Target, the biotin carboxyl carrier protein of acetyl-CoA carboxylase from the PVC group of bacteria: MKKNDLSVFEIEKDGFRLKLQKDPATQSAAATSPAGSSPSQTETTISETAPSTPQSVESLLLREIVSPMVGTFYRSGSPDGPPFVDVGKTVTEDTVVCIIEAMKVMNEIKAETGGVIAEVVAENGKPVQFGQVLFRVR

Starting design, a minibinder of 67 residues: SSKEEKERIYKKLNKAAQKLLKLFEEAEDKDDDEEQEEIKEAYQQLNEIMQEFYEGEIDNVEVEIES

Modelled complex:
């Protein structure tokens, strides 16, 4: 048996023990599942009508930039520097929007979507979890 | 449904990551460089698993955390 064929990860440190086991069905991208990914992202229905107030488009179609890791959220790369983005800034998939610091390593987080920053949800200097919303984008 | 199950797995993965971050801080307080590196490596592997799960490359992850 090749040790790397098993999708089991296990670590033990100082009274802490973590064991992770992947579902065998996804072990090597079985021919059947793949692409799976498919999700359906076709919910983008944009309604442009009306005049007056902003039609709530923001509340209907905002995309979210979520944290890809656990760590501390920072809006800029240094305490003296300006934030990477703020409300109203246009971003693209490759735009760095923040830093998530973990274990003294600063990880630049890209928007991975295009649009205009509608809201900065996370707070500078606060911890965030994997999947936690950092920004909303219209 | 499977969405609820995925949320439970995400919570467990997040708790594991937070625990590793705490252990890293404790290792820093002790100036234990070797332990810091071991924890950092574990965190990187956990991050890869979380990313694979988020992207749908794996359908399920069993997480066991014991102290």

The site has two parts. One is a run of target strands from Phe9 to Lys22, with nonpolar side chains at Phe9, Ile11, Phe16, Leu18 and Leu20. The other is a neighbouring surface formed by target Met69, Val70, Ala102, Met103, Lys104, Gln129 and Phe130. The binder lays two helices across both parts, while its C-terminal strand and the loop before it pair with the target backbone from Arg17 to Asp23. All structures and binding outcomes here are computed predictions, with no experimental measurement behind them.

## Variant 1

On this prediction, Lys6Arg would make binding about the same. Neither side chain, near the start of the first helix, keeps a steady contact with the target. Binder Leu21 loses target Ala102 and binder Tyr43 loses target Met69, at no evident cost. The starting design remains the running best.

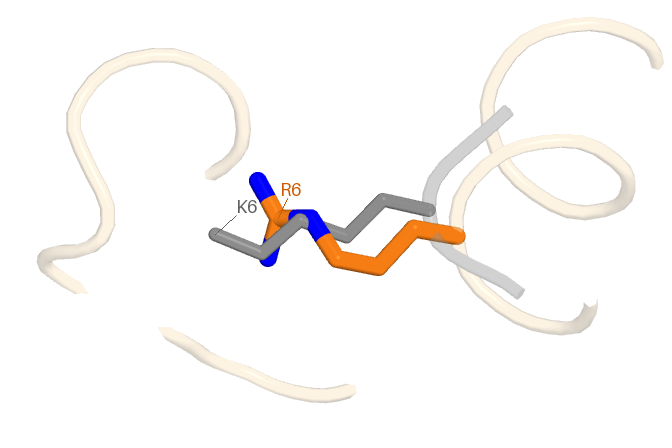
Lys6Arg, with no target residue near enough to draw; close-ups show the old side chain in gray, the new one in orange and target residues in blue. The close-ups each come from a single predicted structure, whose polar contacts are dashed; some don't hold up in repeat predictions, and the text doesn't count them.

## Variant 2

With Gln18Phe, Glu28Asp and Glu35Ser, the binder is predicted to bind more strongly than the running best. In the first helix, Gln18 only grazes target Val70 and Gln129, whereas Phe18 rests against both and reaches Pro127. Asp28 keeps the salt bridge to target Lys104. In the second helix, Ser35 hydrogen-bonds to target Lys13, where Glu35 has no steady partner. An aromatic ring plausibly suits the valine and proline surface, though no swap is tested alone. All three are carried forward.

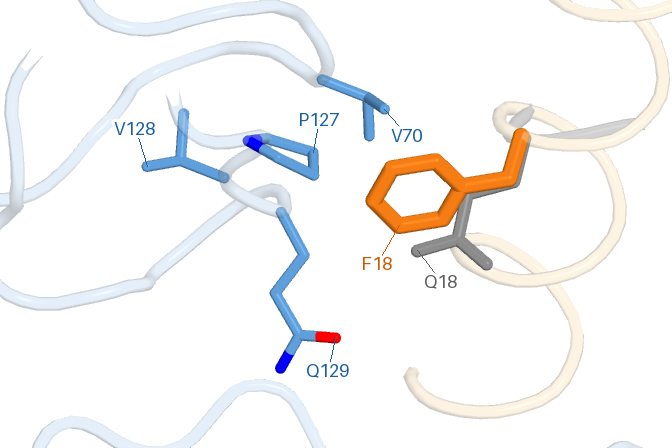
Gln18Phe beside target Val70, Pro127, Val128 and Gln129, with the old binder laid onto the new pose.

## Variant 3

The likely effect of Tyr10Met, Lys11Glu and Asn60Tyr is that binding gets much stronger. Met10 takes over the packing against target Phe130, position 11 stays clear of the target, and Tyr60 in the loop keeps the backbone hydrogen bond to target Asp23. Binder Leu13 replaces Leu46 against target Leu20, and binder Asn47 gains target Met69. These modest shifts do not explain so large a gain. This variant becomes the running best.

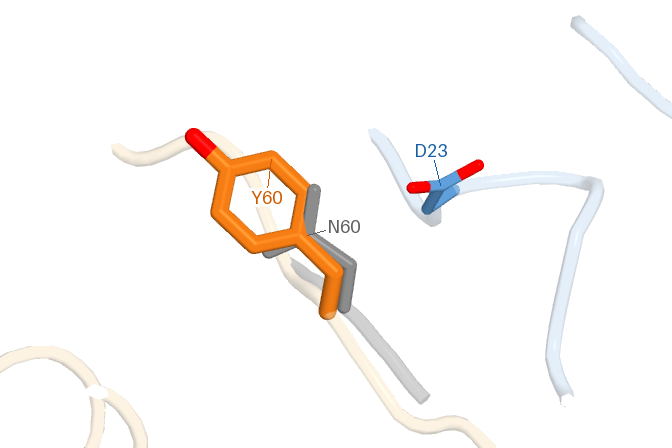
Asn60Tyr beside target Asp23, with the old binder laid onto the new pose.

## Variant 4

On this prediction, Leu13Asp, Glu38Tyr and Asn47Arg would make binding far weaker, and no reliable pose emerges. In the running best, Leu13 sits against target Leu20, Glu38 pairs with target Lys13, and Asn47 hydrogen-bonds to the target Pro68 backbone while touching Met69 and Phe130. The swaps bring charge to nonpolar surfaces and remove a salt-bridging group, any of which could contribute. None is kept.

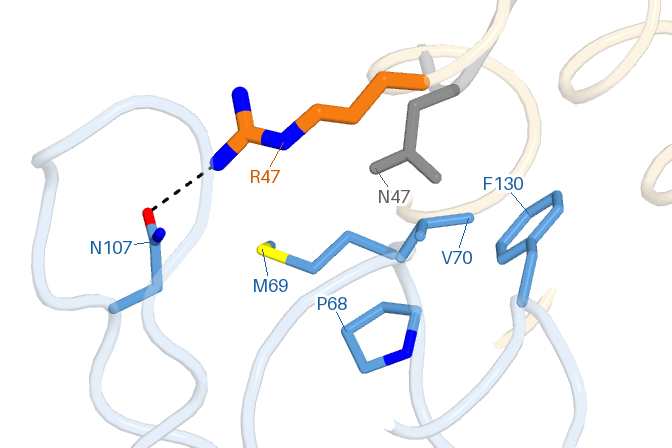
Asn47Arg with target Pro68, Met69, Val70, Asn107 and Phe130.

## Variant 5

Reverting three positions with Met10Tyr, Phe18Gln and Ser35Glu gives a binder expected to bind far more weakly than the running best. Tyr10 still meets target Phe130, but Gln18 loses Pro127 and only brushes Val70 and Gln129. Glu35 gives up the hydrogen bond to target Lys13 and sits near target Asp14, a like charge. The newer residues appear to matter as a group, and they stay.

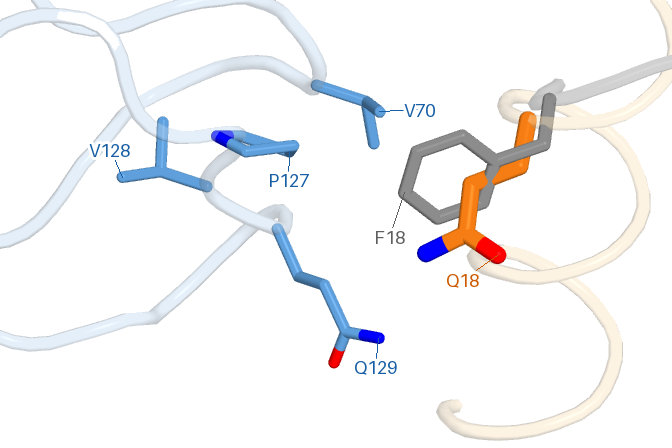
Phe18Gln with target Val70, Pro127, Val128 and Gln129.

## Variant 6

The likely effect of Ser2Pro, Leu20Tyr and Val63Phe is that binding gets weaker. Position 2 is away from the target. Tyr20 adds target Phe16 and Leu18 to its contact with Ile11, and Phe63 in the strand adds target Leu18 to Leu20, while binder Ala42 loses target Phe9. The rings may crowd a region that smaller side chains already fill, so broader contact need not mean a better fit. The swaps are dropped.

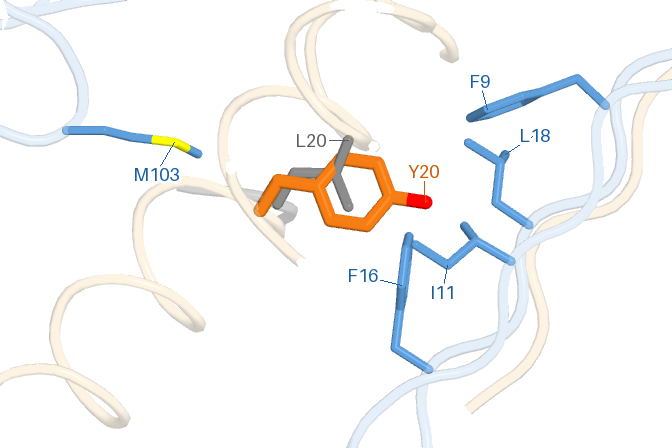
Leu20Tyr among target Phe9, Ile11, Phe16, Leu18 and Met103.

## Variant 7

On this prediction, Asn14Ile alone would make binding far weaker, leaving no dependable pose. Asn14, in the first helix, fits against target Gln129 and Phe130 and hydrogen-bonds to the Phe130 backbone. Isoleucine is branched and has no polar group to offer, so it probably loses both the fit and the bond. Asn14 stays.

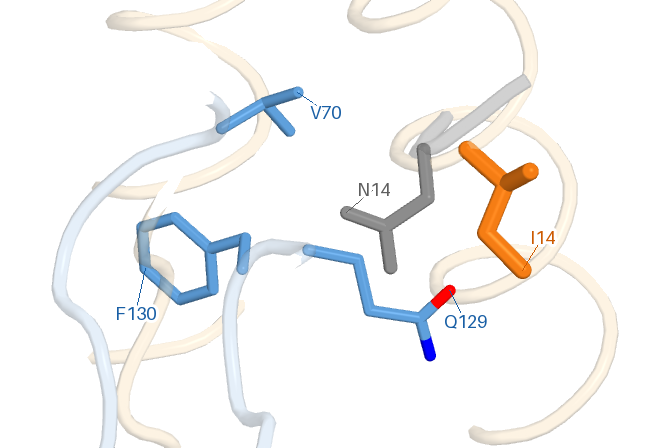
Asn14Ile near target Val70, Gln129 and Phe130, with the variant laid onto the earlier design's pose.

## Variant 8

With Asn47Phe, Glu52Lys and Glu66Leu, the binder is predicted to bind more weakly than the running best. Phe47 still lies against target Met69 and Phe130 but cannot hydrogen-bond to the Pro68 backbone. Lys52 loses the salt bridge to target Lys22, while Leu66 preserves the strand pairing with target Arg17. The lost polar links in the second helix are plausible causes, though binder Tyr60 also lets go of target Asp23. Nothing is carried forward.

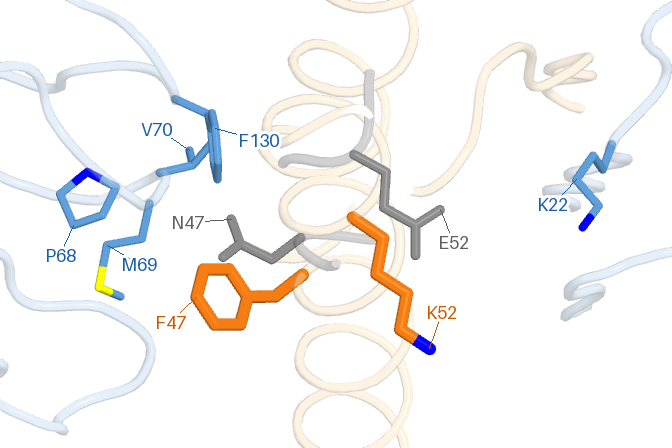
Asn47Phe and Glu52Lys with target Lys22, Pro68, Met69, Val70 and Phe130.

## Variant 9

The likely effect of Asn14Arg, Ala42Arg and Asp59Glu is that binding gets much weaker. Arg14 keeps a hydrogen bond to the target Phe130 backbone but loses asparagine's close packing, and nearby binder Phe18 comes away from target Val70 and Gln129. Arg42 stays on target Phe9 and Ile11 and adds a hydrogen bond to the Glu10 backbone, while Glu59 touches target Ala25. A hydrogen bond at position 14 may be insufficient without a compact shape, although the other swaps could also be responsible. The running best stands.

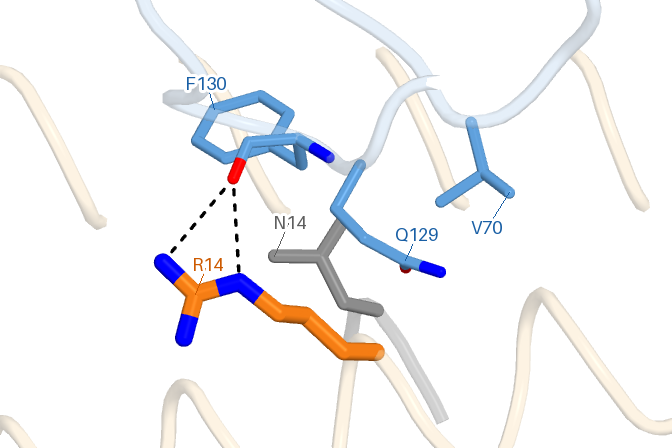
Asn14Arg with target Val70, Gln129 and Phe130.

## Variant 10

On this prediction, Leu13Val would make binding far weaker. Leu13 extends from the first helix to target Leu20, and the shorter valine has no steady target contact. Binder Leu46 picks up target Leu20 without making up the loss. This lone swap suggests that position 13 needs leucine's nonpolar reach, and perhaps also its greater preference for helices. Leu13 is retained.

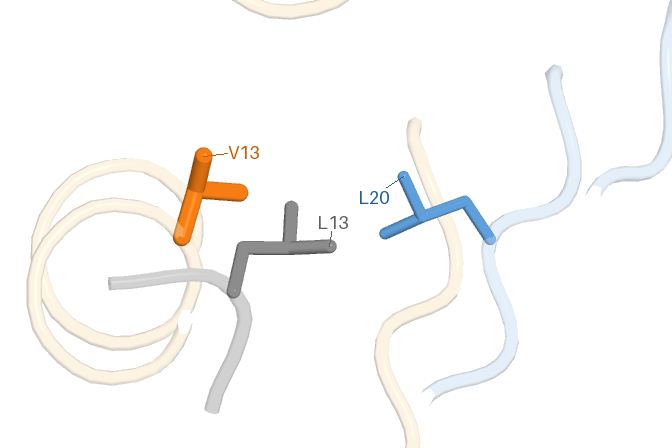
Leu13Val beside target Leu20.

## Variant 11

A binder carrying Asn14Gln, Lys30Ala and Met50Lys is expected to bind far more weakly than the running best, and its placement on the target is uncertain. Glutamine keeps the amide of Asn14 but holds it one carbon farther out. Lysine brings a charge where Met50 lies against target Phe130, while Lys30 only skims target Asp14 to begin with. Either change around target Phe130 could account for the result. All three are discarded.

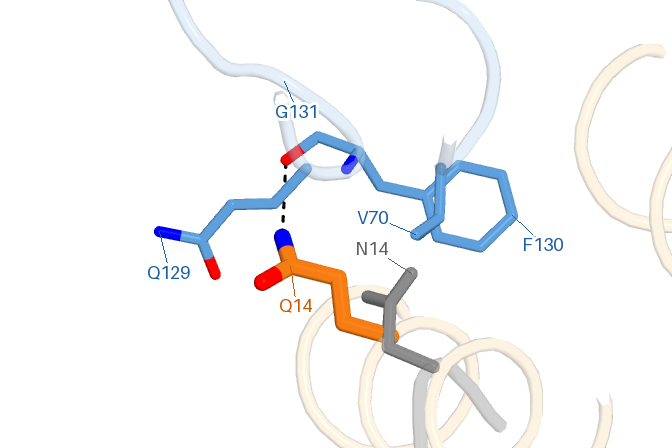
Asn14Gln with target Val70, Gln129, Phe130 and Gly131.

## Variant 12

The likely effect of Glu62Asn is that binding gets stronger. Both residues pair through their backbone with target Gln21, and binder Leu46 regains target Leu20. The gain belongs to this one swap, which shortens a strand side chain and removes its charge, but the contacts offer no clear reason for it. Asn62 joins the running best.

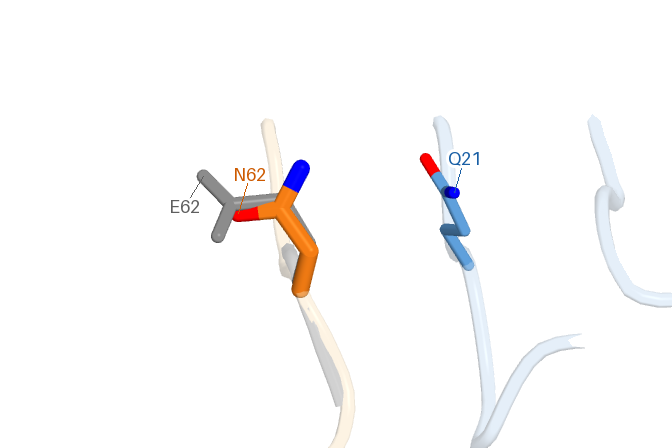
Glu62Asn beside target Gln21, with the old binder laid onto the new pose.

## Variant 13

On this prediction, Leu20Glu, Val61Ala and Glu66Lys would make binding far weaker. Glu20 leaves target Ile11 and puts a charge against Phe16, and Ala61 no longer reaches target Leu20. Lys66 loses the backbone pairing with target Arg17, possibly through charge repulsion. Binder Leu13, Ala16 and Lys19 also lose their hold on the target strands, suggesting that this whole side loosens. The swaps are not kept.

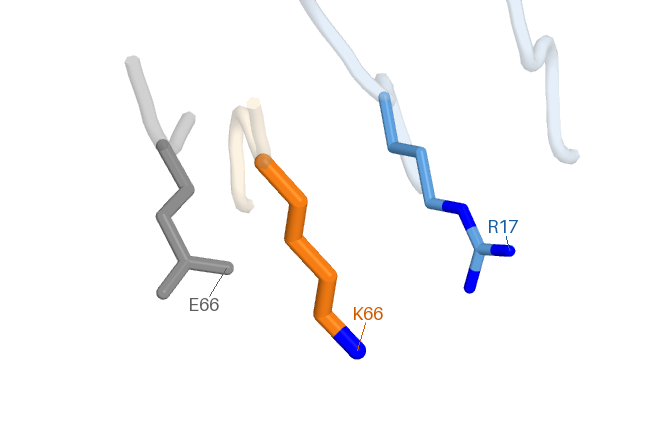
Glu66Lys beside target Arg17.

## Variant 14

With Gln45Arg, the binder is predicted to bind about as strongly as the running best. Both side chains lie against target Phe9 from the second helix, and no other contact changes. Their flexible carbon chains probably serve equally well here, whatever group is at the tip. Gln45 stays.

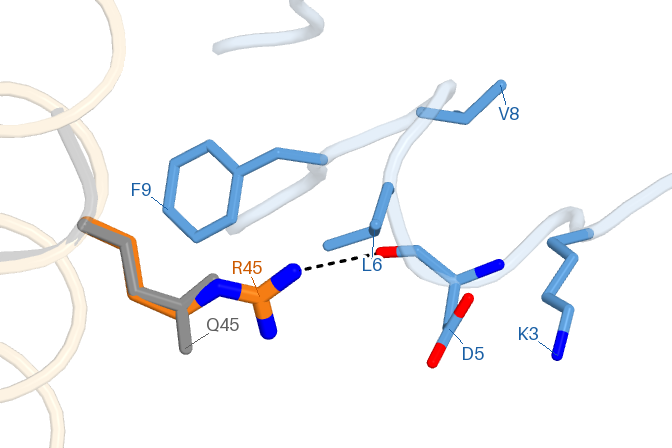
Gln45Arg with target Lys3, Asp5, Leu6, Val8 and Phe9.

## Variant 15

The likely effect of Phe18Leu, Leu23Gln and Glu64Arg is that binding gets weaker. Leu18 only grazes target Val70 and loses Pro127 and Gln129, suggesting that a smaller nonpolar group cannot replace the ring. Gln23 still touches target Phe16, though with a more polar side chain. Arg64 keeps the backbone pairing with target Lys19 but brings a like charge close to it. The cost cannot be divided among the swaps, and all are dropped.

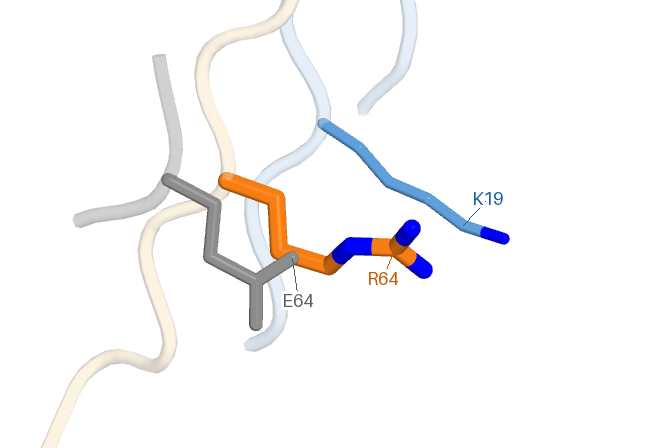
Glu64Arg beside target Lys19.

## Variant 16

On this prediction, Glu38Asp, Ile39Thr and Gln45Tyr would make binding weaker. The shorter Asp38 loses the salt bridge to target Lys13. Thr39, like the isoleucine it replaces, makes only faint contact, and Tyr45 stays on target Phe9. The pose shifts, with binder Leu13 leaving target Leu20 and binder Leu20 leaving target Ile11. The lost salt bridge or the bulkier ring might drive that movement. The running best is unchanged.

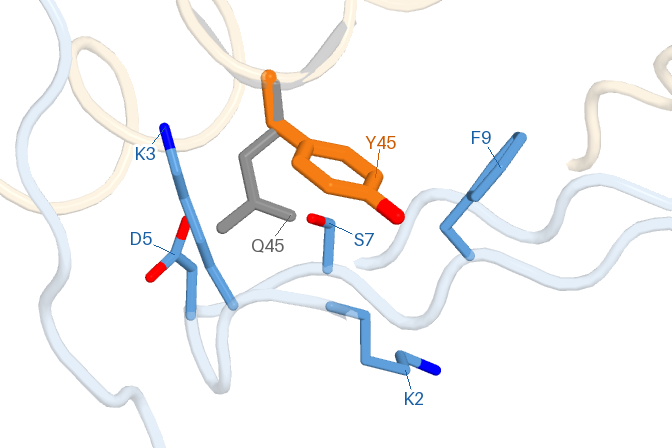
Gln45Tyr with target Lys2, Lys3, Asp5, Ser7 and Phe9, with the old binder laid onto the new pose.

## Variant 17

With Lys22Glu, Ser35Asp and Ile39Leu, the binder is expected to bind about as strongly as the running best. Binder position 22 has no steady target contact either way, and Leu39 remains at the fringe of the interface. Asp35 trades serine's hydrogen bond for a salt bridge to target Lys13, while binder Leu20 and Leu46 lose packing on the target strands. These changes may offset one another or simply be minor. None is adopted.

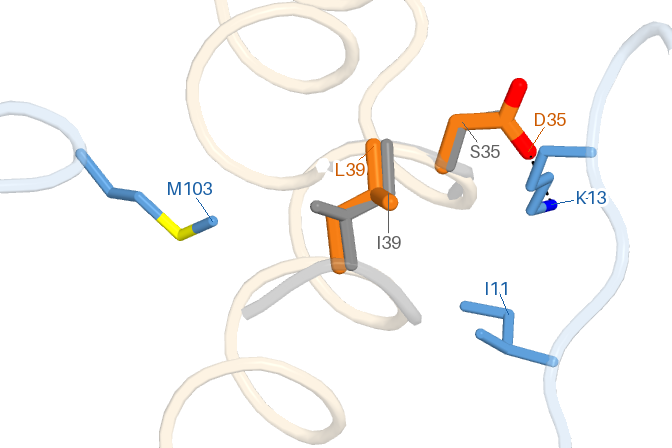
Ser35Asp and Ile39Leu with target Ile11, Lys13 and Met103, with the old binder laid onto the new pose.

## Variant 18

The likely effect of Met10Glu, Tyr43Phe and Glu64Ile is that binding gets much weaker. Glu10 loses target Phe130. Phe43 still covers target Met69, Ala102 and Met103, but lacks the hydroxyl that bonds to the Val70 backbone. Ile64 keeps its contacts with target Lys19, while binder Leu13 and Tyr60 lose target Leu20 and Asp23, respectively. The swaps at 10 and 43 are the likelier causes, though neither is isolated. The variant is set aside.

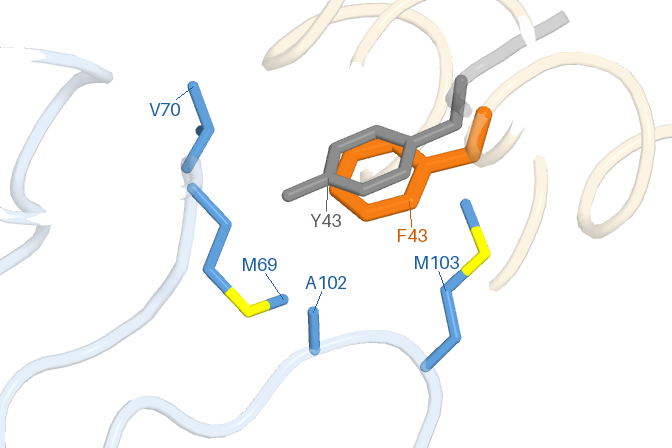
Tyr43Phe with target Met69, Val70, Ala102 and Met103.

## Variant 19

On this prediction, Glu64Tyr would leave binding about the same. Tyrosine keeps both the backbone pairing and the packing with target Lys19, so a negative charge seems unnecessary here. Binder Leu46 loses target Leu20 and binder Tyr60 loses its bond to target Asp23, with no evident penalty. Glu64 stays.

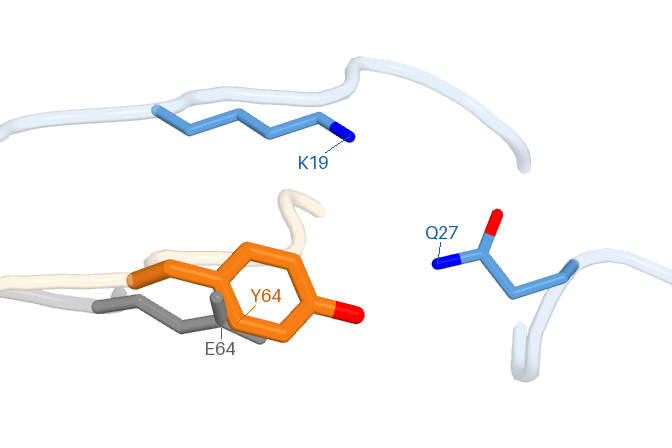
Glu64Tyr with target Lys19 and Gln27.

## What the target favors

The best design overall is variant 12: SSKEEKERIMEKLNKAAFKLLKLFEEADDKDDDESQEEIKEAYQQLNEIMQEFYEGEIDYVNVEIES

It carries Tyr10Met, Lys11Glu, Gln18Phe, Glu28Asp, Glu35Ser, Asn60Tyr and Glu62Asn. It is predicted to bind far more strongly than the starting design, and its interface is modelled with confidence.

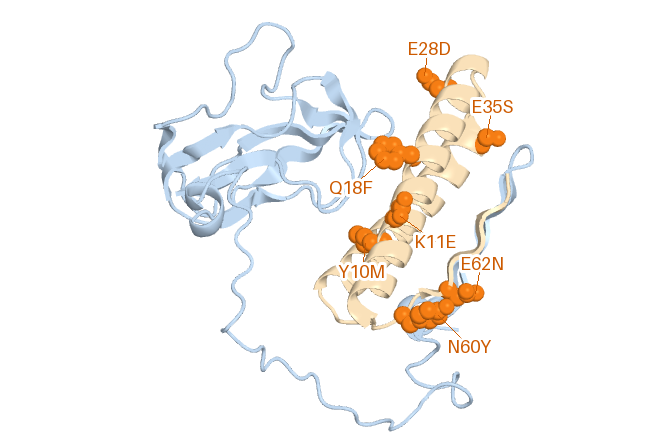
The whole final complex, with the target in pale blue, the binder in pale orange and the side chains that differ from the start as orange spheres.

The predictions most clearly favor two residues in the binder's first helix: Leu13, long enough to reach target Leu20, and Asn14, a compact hydrogen-bonding side chain at target Phe130. Asn62 in the strand also helps on its own, for reasons that remain unclear.

Evidence from combined swaps is less direct. It favors methionine at binder positions 10 and 50 against target Phe130, an aromatic ring at 18 over target Val70 and Pro127, and moderately sized nonpolar residues at 20, 61 and 63 against the target strands. It also supports Tyr43 and Asn47, which bond to the target backbone, and glutamates at 38 and 52, facing target Lys13 and Lys22. Binder position 35 accepts serine or aspartate toward target Lys13, and the strand should stay paired with target Arg17, Lys19 and Gln21.

The predictions favor avoiding charges at nonpolar contacts, positive side chains opposite target Arg17, Lys19 and Lys22, and bulky rings at binder positions 20 and 63 together. There is more latitude at the edges, where Arg6, Arg45 and Tyr64 in the binder each leave predicted binding about the same.